The target is subunit S of a restriction endonuclease from Bacteroidales, or possibly one domain of it.

Target sequence: MKSDWKHSGVPFYRAREIAKLSIYGLVDNELYISEEHYNSLKEKFPVPKASDIMISAVGTIGKCYIVKESDKFYYKDASVLCLCNDYQINTKYIYHIMRSEYMLKQMYDNSKGTTVDTITIEKAKQYILPLPPLAEQQRIVAKIEETFSIFDGIQNSLEA

Its site includes an extended stretch from K125 to P132, a nonpolar patch around L83, I89 and I94, and loops carrying F45, Y74, Y75 and D77. The binder is a 63-residue miniprotein.

Starting design: DPDEEFERRSAAYVKRNGYSPDMERDPDDPNILYVLDEDGNVTLTFVRGRSFKALRIRSAHDQ

Folding the sequences together gives this model.
């Protein structure tokens, strides 16, 4: 509830906070809930845990943030989705596939008829993920991250 | 129809990316499709976000 907002405590993330975390790895403007409110939520519902992926679901949709071991937060219903990962799927693979053109097309296909892009939970449950065997997932992640390292090296050399 | 769209989109991905067109639905979970090679090995699995054998997508108050 809005009457529960605080200037300090446990962060409460909306889609815009998730998008900033996705881009920058940190966020300056946060809403907070009390420790007591957070503990009440935790008793009733799952809270985000390490290796879960938070997804912005309103406005700039499809921005992904991998939950860190040190994170403690809750998040706004309908504005942010949590993709719960089990140990059988490489978290970095899921992170990269969720940002792919293939997945972004699925996210944007249902934006017609609205003025603000949204991902409903019912639509997200219909998303189709291609999952190669785990060893191949690991190889794909390594190749993607190697490619990013090469581009960063080229960009740094050009800027120098 | 969501199940037909699942198969259609998965088949399109298979064709575009050069996988074998041989696909088999999981007998226990309609949200899982296996792509098989000529030896019967699974080379790719398609999962809808609703599958309880893979990822689950939830909202803040969803259990």
């Amino acid at each position: 509830m809005k009457s529960d907002w605080k200037h300090s405590g446990v962060p409460f993330y909306r889609a815009r906070e998730i998008a900033k975390l996705s881009i920058y790895g940190l966020v300056d403007n946060e809403l907070y809930i009390s420790e007591e409110h957070y503990n009440s939520l935790k008793e009733k519902f799952p809270v985000p845990k390490a290796s879960d992926i938070m997804i912005s679901a309103v406005g700039t949709i499809g921005k992904c943030y991998i939950v860190k071991e040190s994170d403690k937060f809750y998040y706004k219903d309908a504005s942010v989705l949590c993709l719960c990962n089990d140990y059988q799927i490489n978290t970095k693979y899921i992170y990269h596939i969720m940002r792919s053109e293939y997945m972004l097309k699925q996210m944007y296909d249902n934006s017609k008829g609205t003025t603000v892009d949204t991902i409903t939970i019912e639509k997200a449950k219909q998303y189709i993920l291609p999952l190669p065997p785990l060893a191949e997932q690991q190889r794909i992640v390594a190749k993607i991250e190697e490619t990013f390292s090469i581009f960063d090296g080229i960009q740094n050399s050009l800027e120098a | 129809d969501p199940d037909e769209e699942f198969e259609r989109r998965s088949a399109a991905y298979v064709k575009r990316n050069g996988y074998s067109p041989d696909m088999e639905r999981d007998p226990d979970d309609p949200n899982i499709l296996y792509v098989l090679d000529e030896d019967g090995n699974v080379t790719l699995t398609f999962v809808r976000g609703r599958s309880f054998k893979a990822l689950r997508i939830r909202s803040a108050h969803d259990q």

Every structure and outcome here is a computed view of the interface, and none comes from the lab. Each candidate is built from the best design so far, the working design, and compared with it.

The binder's T45, in its third strand, makes a backbone hydrogen bond with the target's L131. How does T to D at position 45 alter the interaction?

Result: The predicted interaction is greatly diminished, with no reliable binding pose. Aspartate suits strands poorly and brings charge near a nonpolar surface, and either could unsettle the pairing.

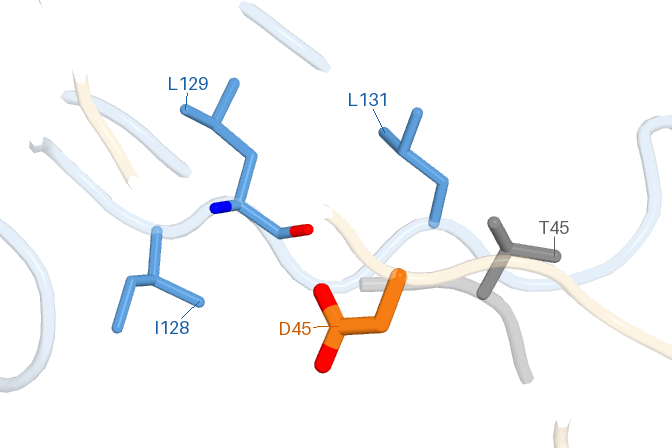
T to D at position 45, overlaid on the earlier pose by target I128, L129 and L131, with the old side chain gray, the new one orange and target residues blue. Only one of the repeated predictions is pictured each time, with dashes for its possible hydrogen bonds; a bond that most other predictions lack is treated as absent in the text.

Binder Y13 rests on target Y102 and P130, while binder A60 touches Y74, Y75 and D77, its backbone bonding to Y74. Do Y to F at position 13 and A to V at position 60 make a better binder?

Result: No, it is predicted to be poorer. F13 keeps both partners. V60 gains target F45, loses Y75 and moves its backbone bond to D77. Valine may crowd this spot, but neither mutation is tested alone.

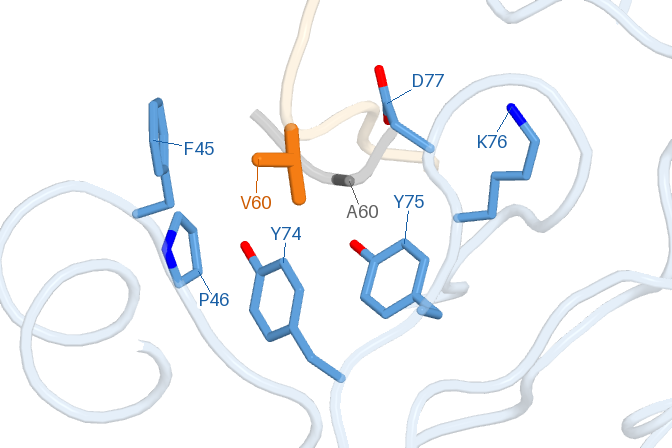
A to V at position 60, with target F45, Y74, Y75 and D77.

Binder L55 lies in a loop against target L83, N85, I89 and I94. If we introduce L to I at position 55, does binding go down?

Result: No, predicted binding holds about steady, and we keep leucine. Isoleucine loses N85 but retains the three nonpolar partners, which probably matter more.

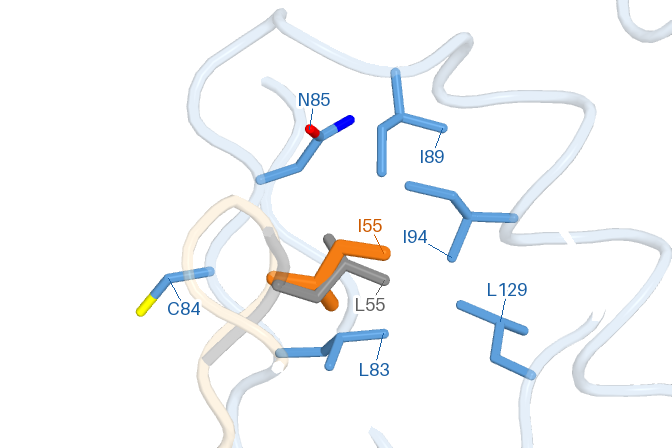
L to I at position 55, among target L83, N85, I89 and I94.

In the binder's first helix, R9 forms a salt bridge with target D109 and leans on I128. What does R to L at position 9 do to the interaction?

Result: It is sharply weakened in the model, which finds no convincing pose. Leucine cannot pair with D109, and may lack the reach needed at this polar edge.

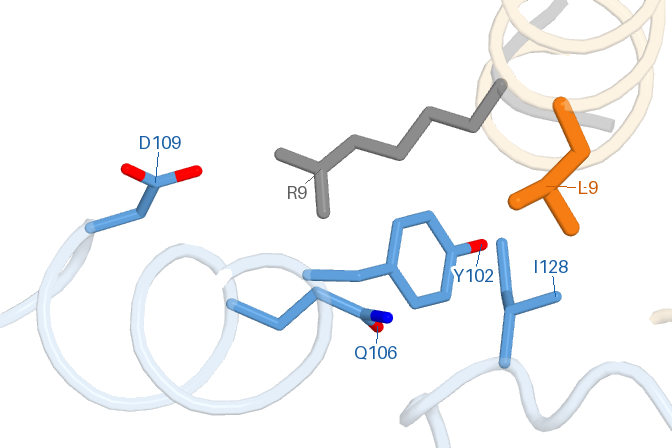
R to L at position 9, overlaid on the earlier pose near target D109 and I128.

Near the binder's tail, H61 touches target F45 and D77. Does H to F at position 61 give a better binder than the working design?

Result: Yes, it is predicted to be better, and it becomes the working design. F61 keeps both partners and adds target L41, although binder R58 loses its salt bridge to target D52 and its packing against C82. A nonpolar ring likely suits the L41 and F45 surface better than histidine.

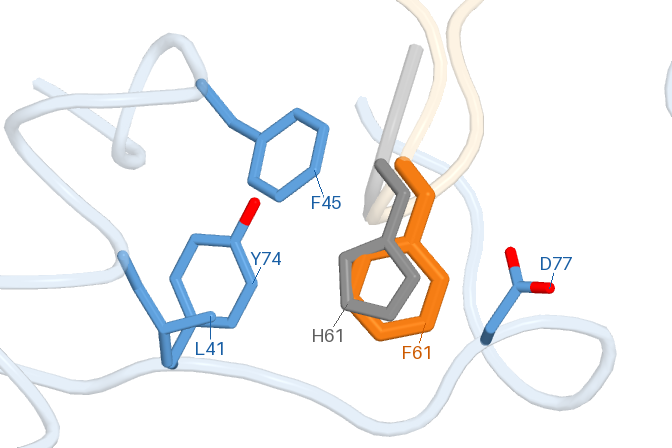
H to F at position 61, beside target L41, F45 and D77.

Binder L44 covers target P130, L131 and P132. Binder R50 forms a salt bridge with E122 and lies against the like-charged K125, bonding to it backbone to backbone. With L to M at position 44 and R to Y at position 50, does binding go down?

Result: Yes, predicted binding drops steeply, and no dependable pose emerges. Flexible methionine may fit less snugly, and tyrosine gives up the salt bridge, but we cannot apportion the loss.

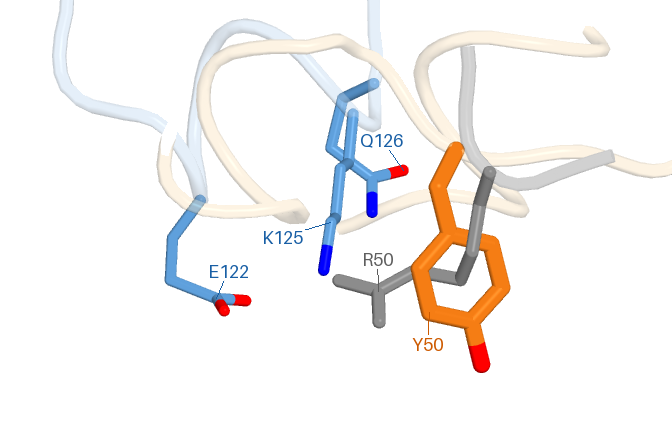
R to Y at position 50, overlaid on the earlier pose near target E122, K125 and Q126.

Binder F61 now sits against target L41, F45 and D77. How does F to Y at position 61 change the interaction?

Result: The modelled interaction is diminished. Tyrosine touches the same residues, but elsewhere binder R50 loses its backbone bond with K125 and binder L55 loses I94. The hydroxyl may be awkward to bury, nudging the binder aside.

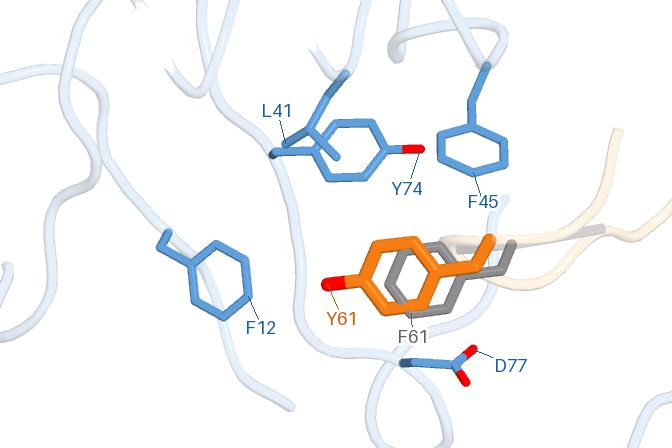
F to Y at position 61, with target F12, L41, F45 and D77.

Binder A60 nestles against target Y74, Y75 and D77. Is the version with A to E at position 60 a better binder?

Result: No, it is predicted to be far poorer. Glutamate touches target F45 and hydrogen bonds to Y74, but leaves Y75 and D77, and binder L55 and S59 also lose contacts. A long acidic side chain probably fits badly beside the acidic D77.

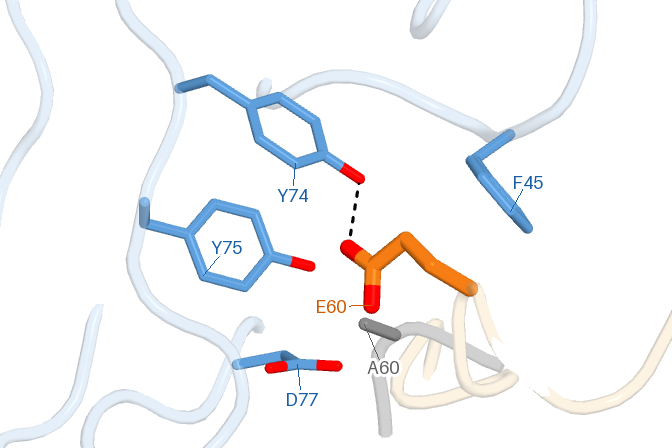
A to E at position 60, with the old binder overlaid on the new pose by target F45, Y74, Y75 and D77.

Return to binder L44, lying over target P130, L131 and P132. If we make L to R at position 44, does binding fall?

Result: Yes, it is expected to fall a long way, with no trustworthy pose. Two prolines and a leucine offer a charge no partner, so this position seems to need nonpolar packing.

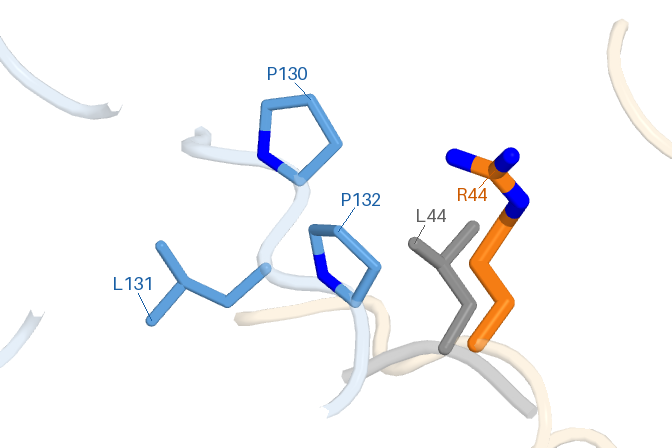
L to R at position 44, overlaid on the earlier pose by target P130, L131 and P132.

Binder S10, in the first helix, only grazes target I128. How does S to R at position 10 affect the interaction?

Result: The computed interaction is much diminished, and the binder has no well-defined placement. Serine's faint contact does not explain this, though arginine may simply lack room.

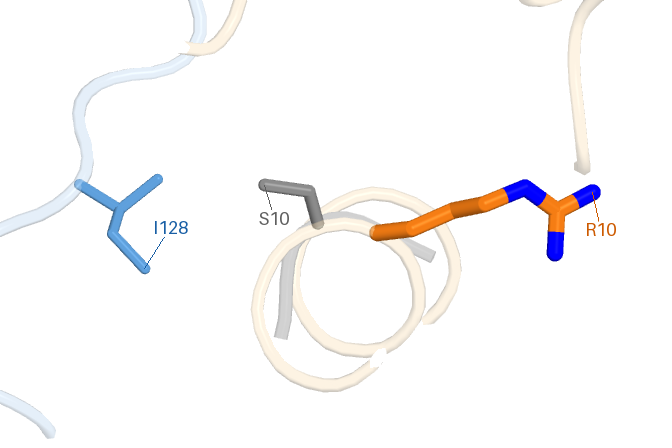
S to R at position 10, overlaid on the earlier pose near target I128.

In the working design, binder S59 rests against target I121. Does S to V at position 59 make a better binder?

Result: No, the prediction is far poorer. Valine only brushes target Y87, on another part of the surface, suggesting that the tail is displaced. Its branched shape or missing hydroxyl could be responsible.

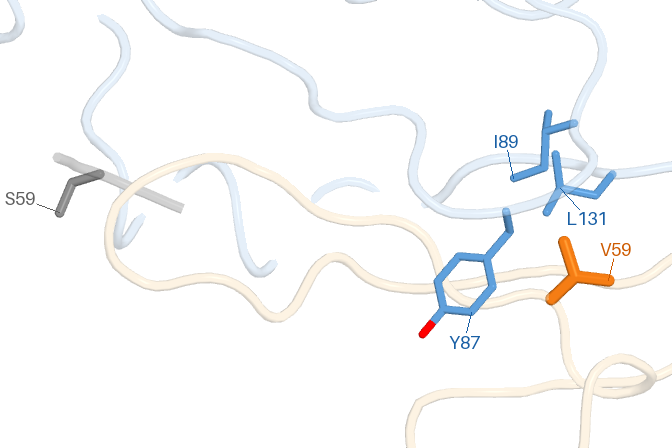
S to V at position 59, with the old binder overlaid on the new pose near target Y87, I89 and L131.

Consider again binder F61, against target L41, F45 and D77. With F to K at position 61, does binding go down?

Result: Yes, predicted binding drops sharply. Lysine still touches F45 and D77, but loses L41 and forms no salt bridge, while binder S59 loses I121. Nonpolar coverage apparently counts for more here than a charge opposite to D77.

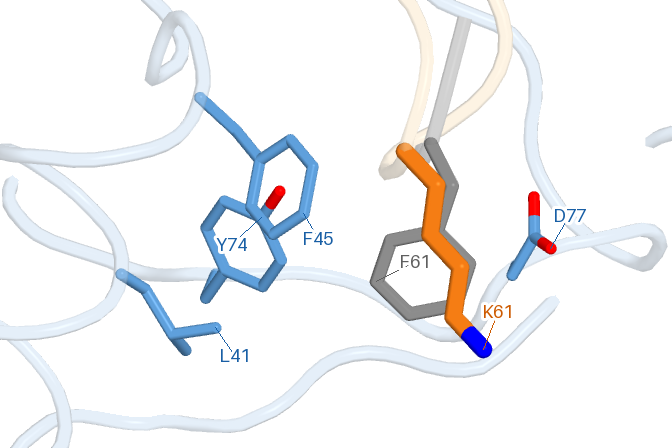
F to K at position 61, beside target L41, F45 and D77.

Binder R50 pairs with target E122 and lies close to the positive K125, while the backbone of binder F52 bonds to Y87. How do R to Q at position 50 and F to H at position 52 alter the interaction?

Result: The predicted interaction is enhanced, and both mutations join the working design. Q50 gives up the salt bridge but keeps its packing and backbone bond with K125. H52 has no stable contact, and binder L55 trades N85 for L129. Relief of repulsion from K125 may help, though neither mutation can be credited alone.

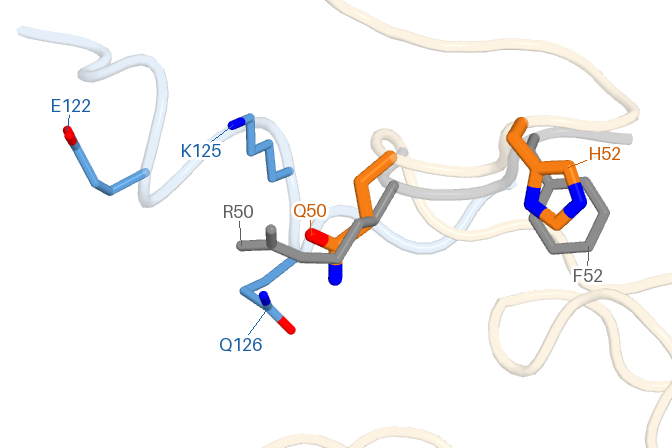
R to Q at position 50 and F to H at position 52, with target E122, K125 and Q126.

Binder H52 makes no lasting contact with the target. Does H to R at position 52 give a better binder?

Result: No, the two are predicted to be on par, so histidine stays. Arginine finds no partner either, probably because this side chain faces solvent.

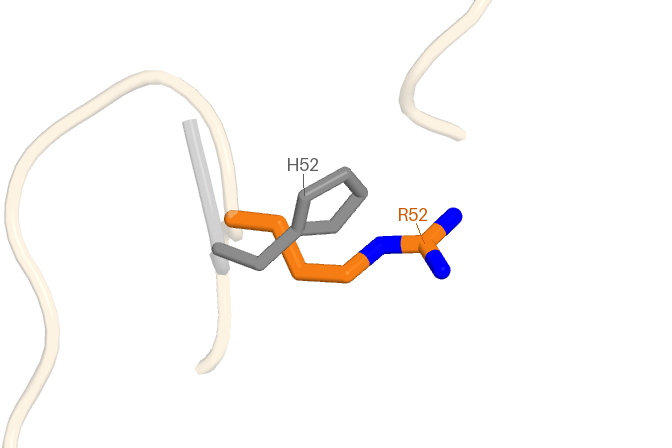
H to R at position 52, with no target residue near enough to draw.

Binder V47 pairs its backbone with target L129 and touches L131. If we introduce V to M at position 47, does binding decline?

Result: Yes, it drops in the prediction. Methionine keeps both contacts, so they leave the loss unexplained. Valine's stronger preference for strands is one possibility.

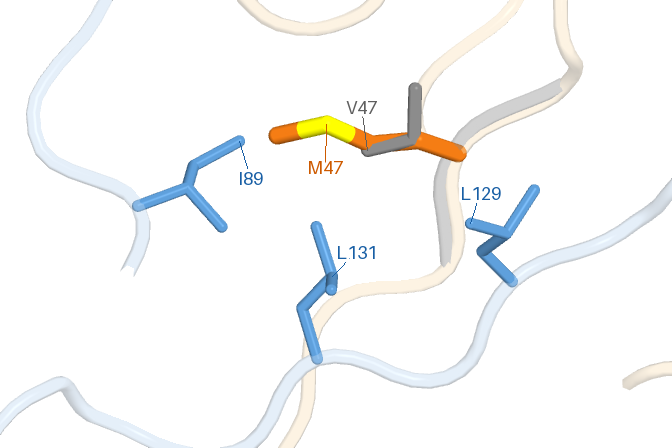
V to M at position 47, near target I89, L129 and L131.

Binder G49 makes backbone hydrogen bonds with target K125 and Y127. What does G to L at position 49 do to the interaction?

Result: The modelled interaction is enhanced, and leucine is kept. Both backbone bonds survive, and the new side chain meets target L83, Y127 and L129, probably filling nonpolar space that glycine leaves empty. Binder I57 also gains contact with K125.

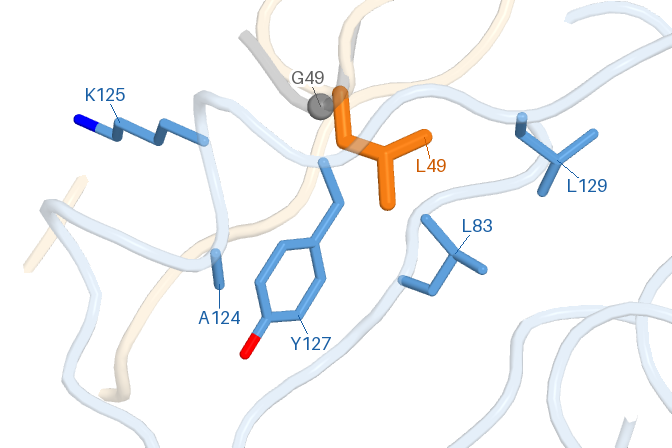
G to L at position 49, among target L83, K125, Y127 and L129.

The best design overall therefore carries L49, Q50, H52 and F61. It is predicted to bind far better than the starting design, with a confidently modelled interface.

Final design: DPDEEFERRSAAYVKRNGYSPDMERDPDDPNILYVLDEDGNVTLTFVRLQSHKALRIRSAFDQ

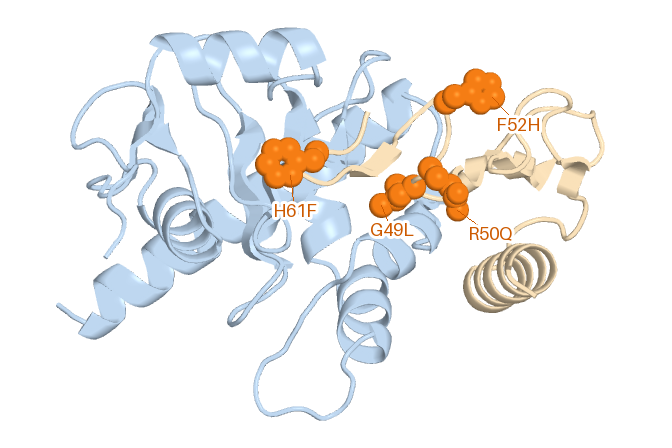
The final complex, with the target pale blue, the binder pale orange and the changed side chains as orange spheres.

So what does this target want? The predictions favor backbone pairing from binder positions 45, 47 and 49 to the target's K125 to L131 stretch, with threonine at 45 and valine at 47. Binder R56 and R58, never varied, supply a second pairing with target C84 and C82.

Around that framework, they favor nonpolar side chains on the binder: leucine at 44 over the target's prolines, leucine at 49 and leucine or isoleucine at 55 against target L83, and phenylalanine at 61 by target F45. They also favor arginine over leucine at binder position 9, and the small S10, S59 and A60. Glutamine at 50 is supported only together with histidine at 52, where arginine does about as well.

The predictions argue against charge at binder positions 44, 45, 60 and 61, arginine at 10, valine at 59, methionine at 47 and tyrosine at 61.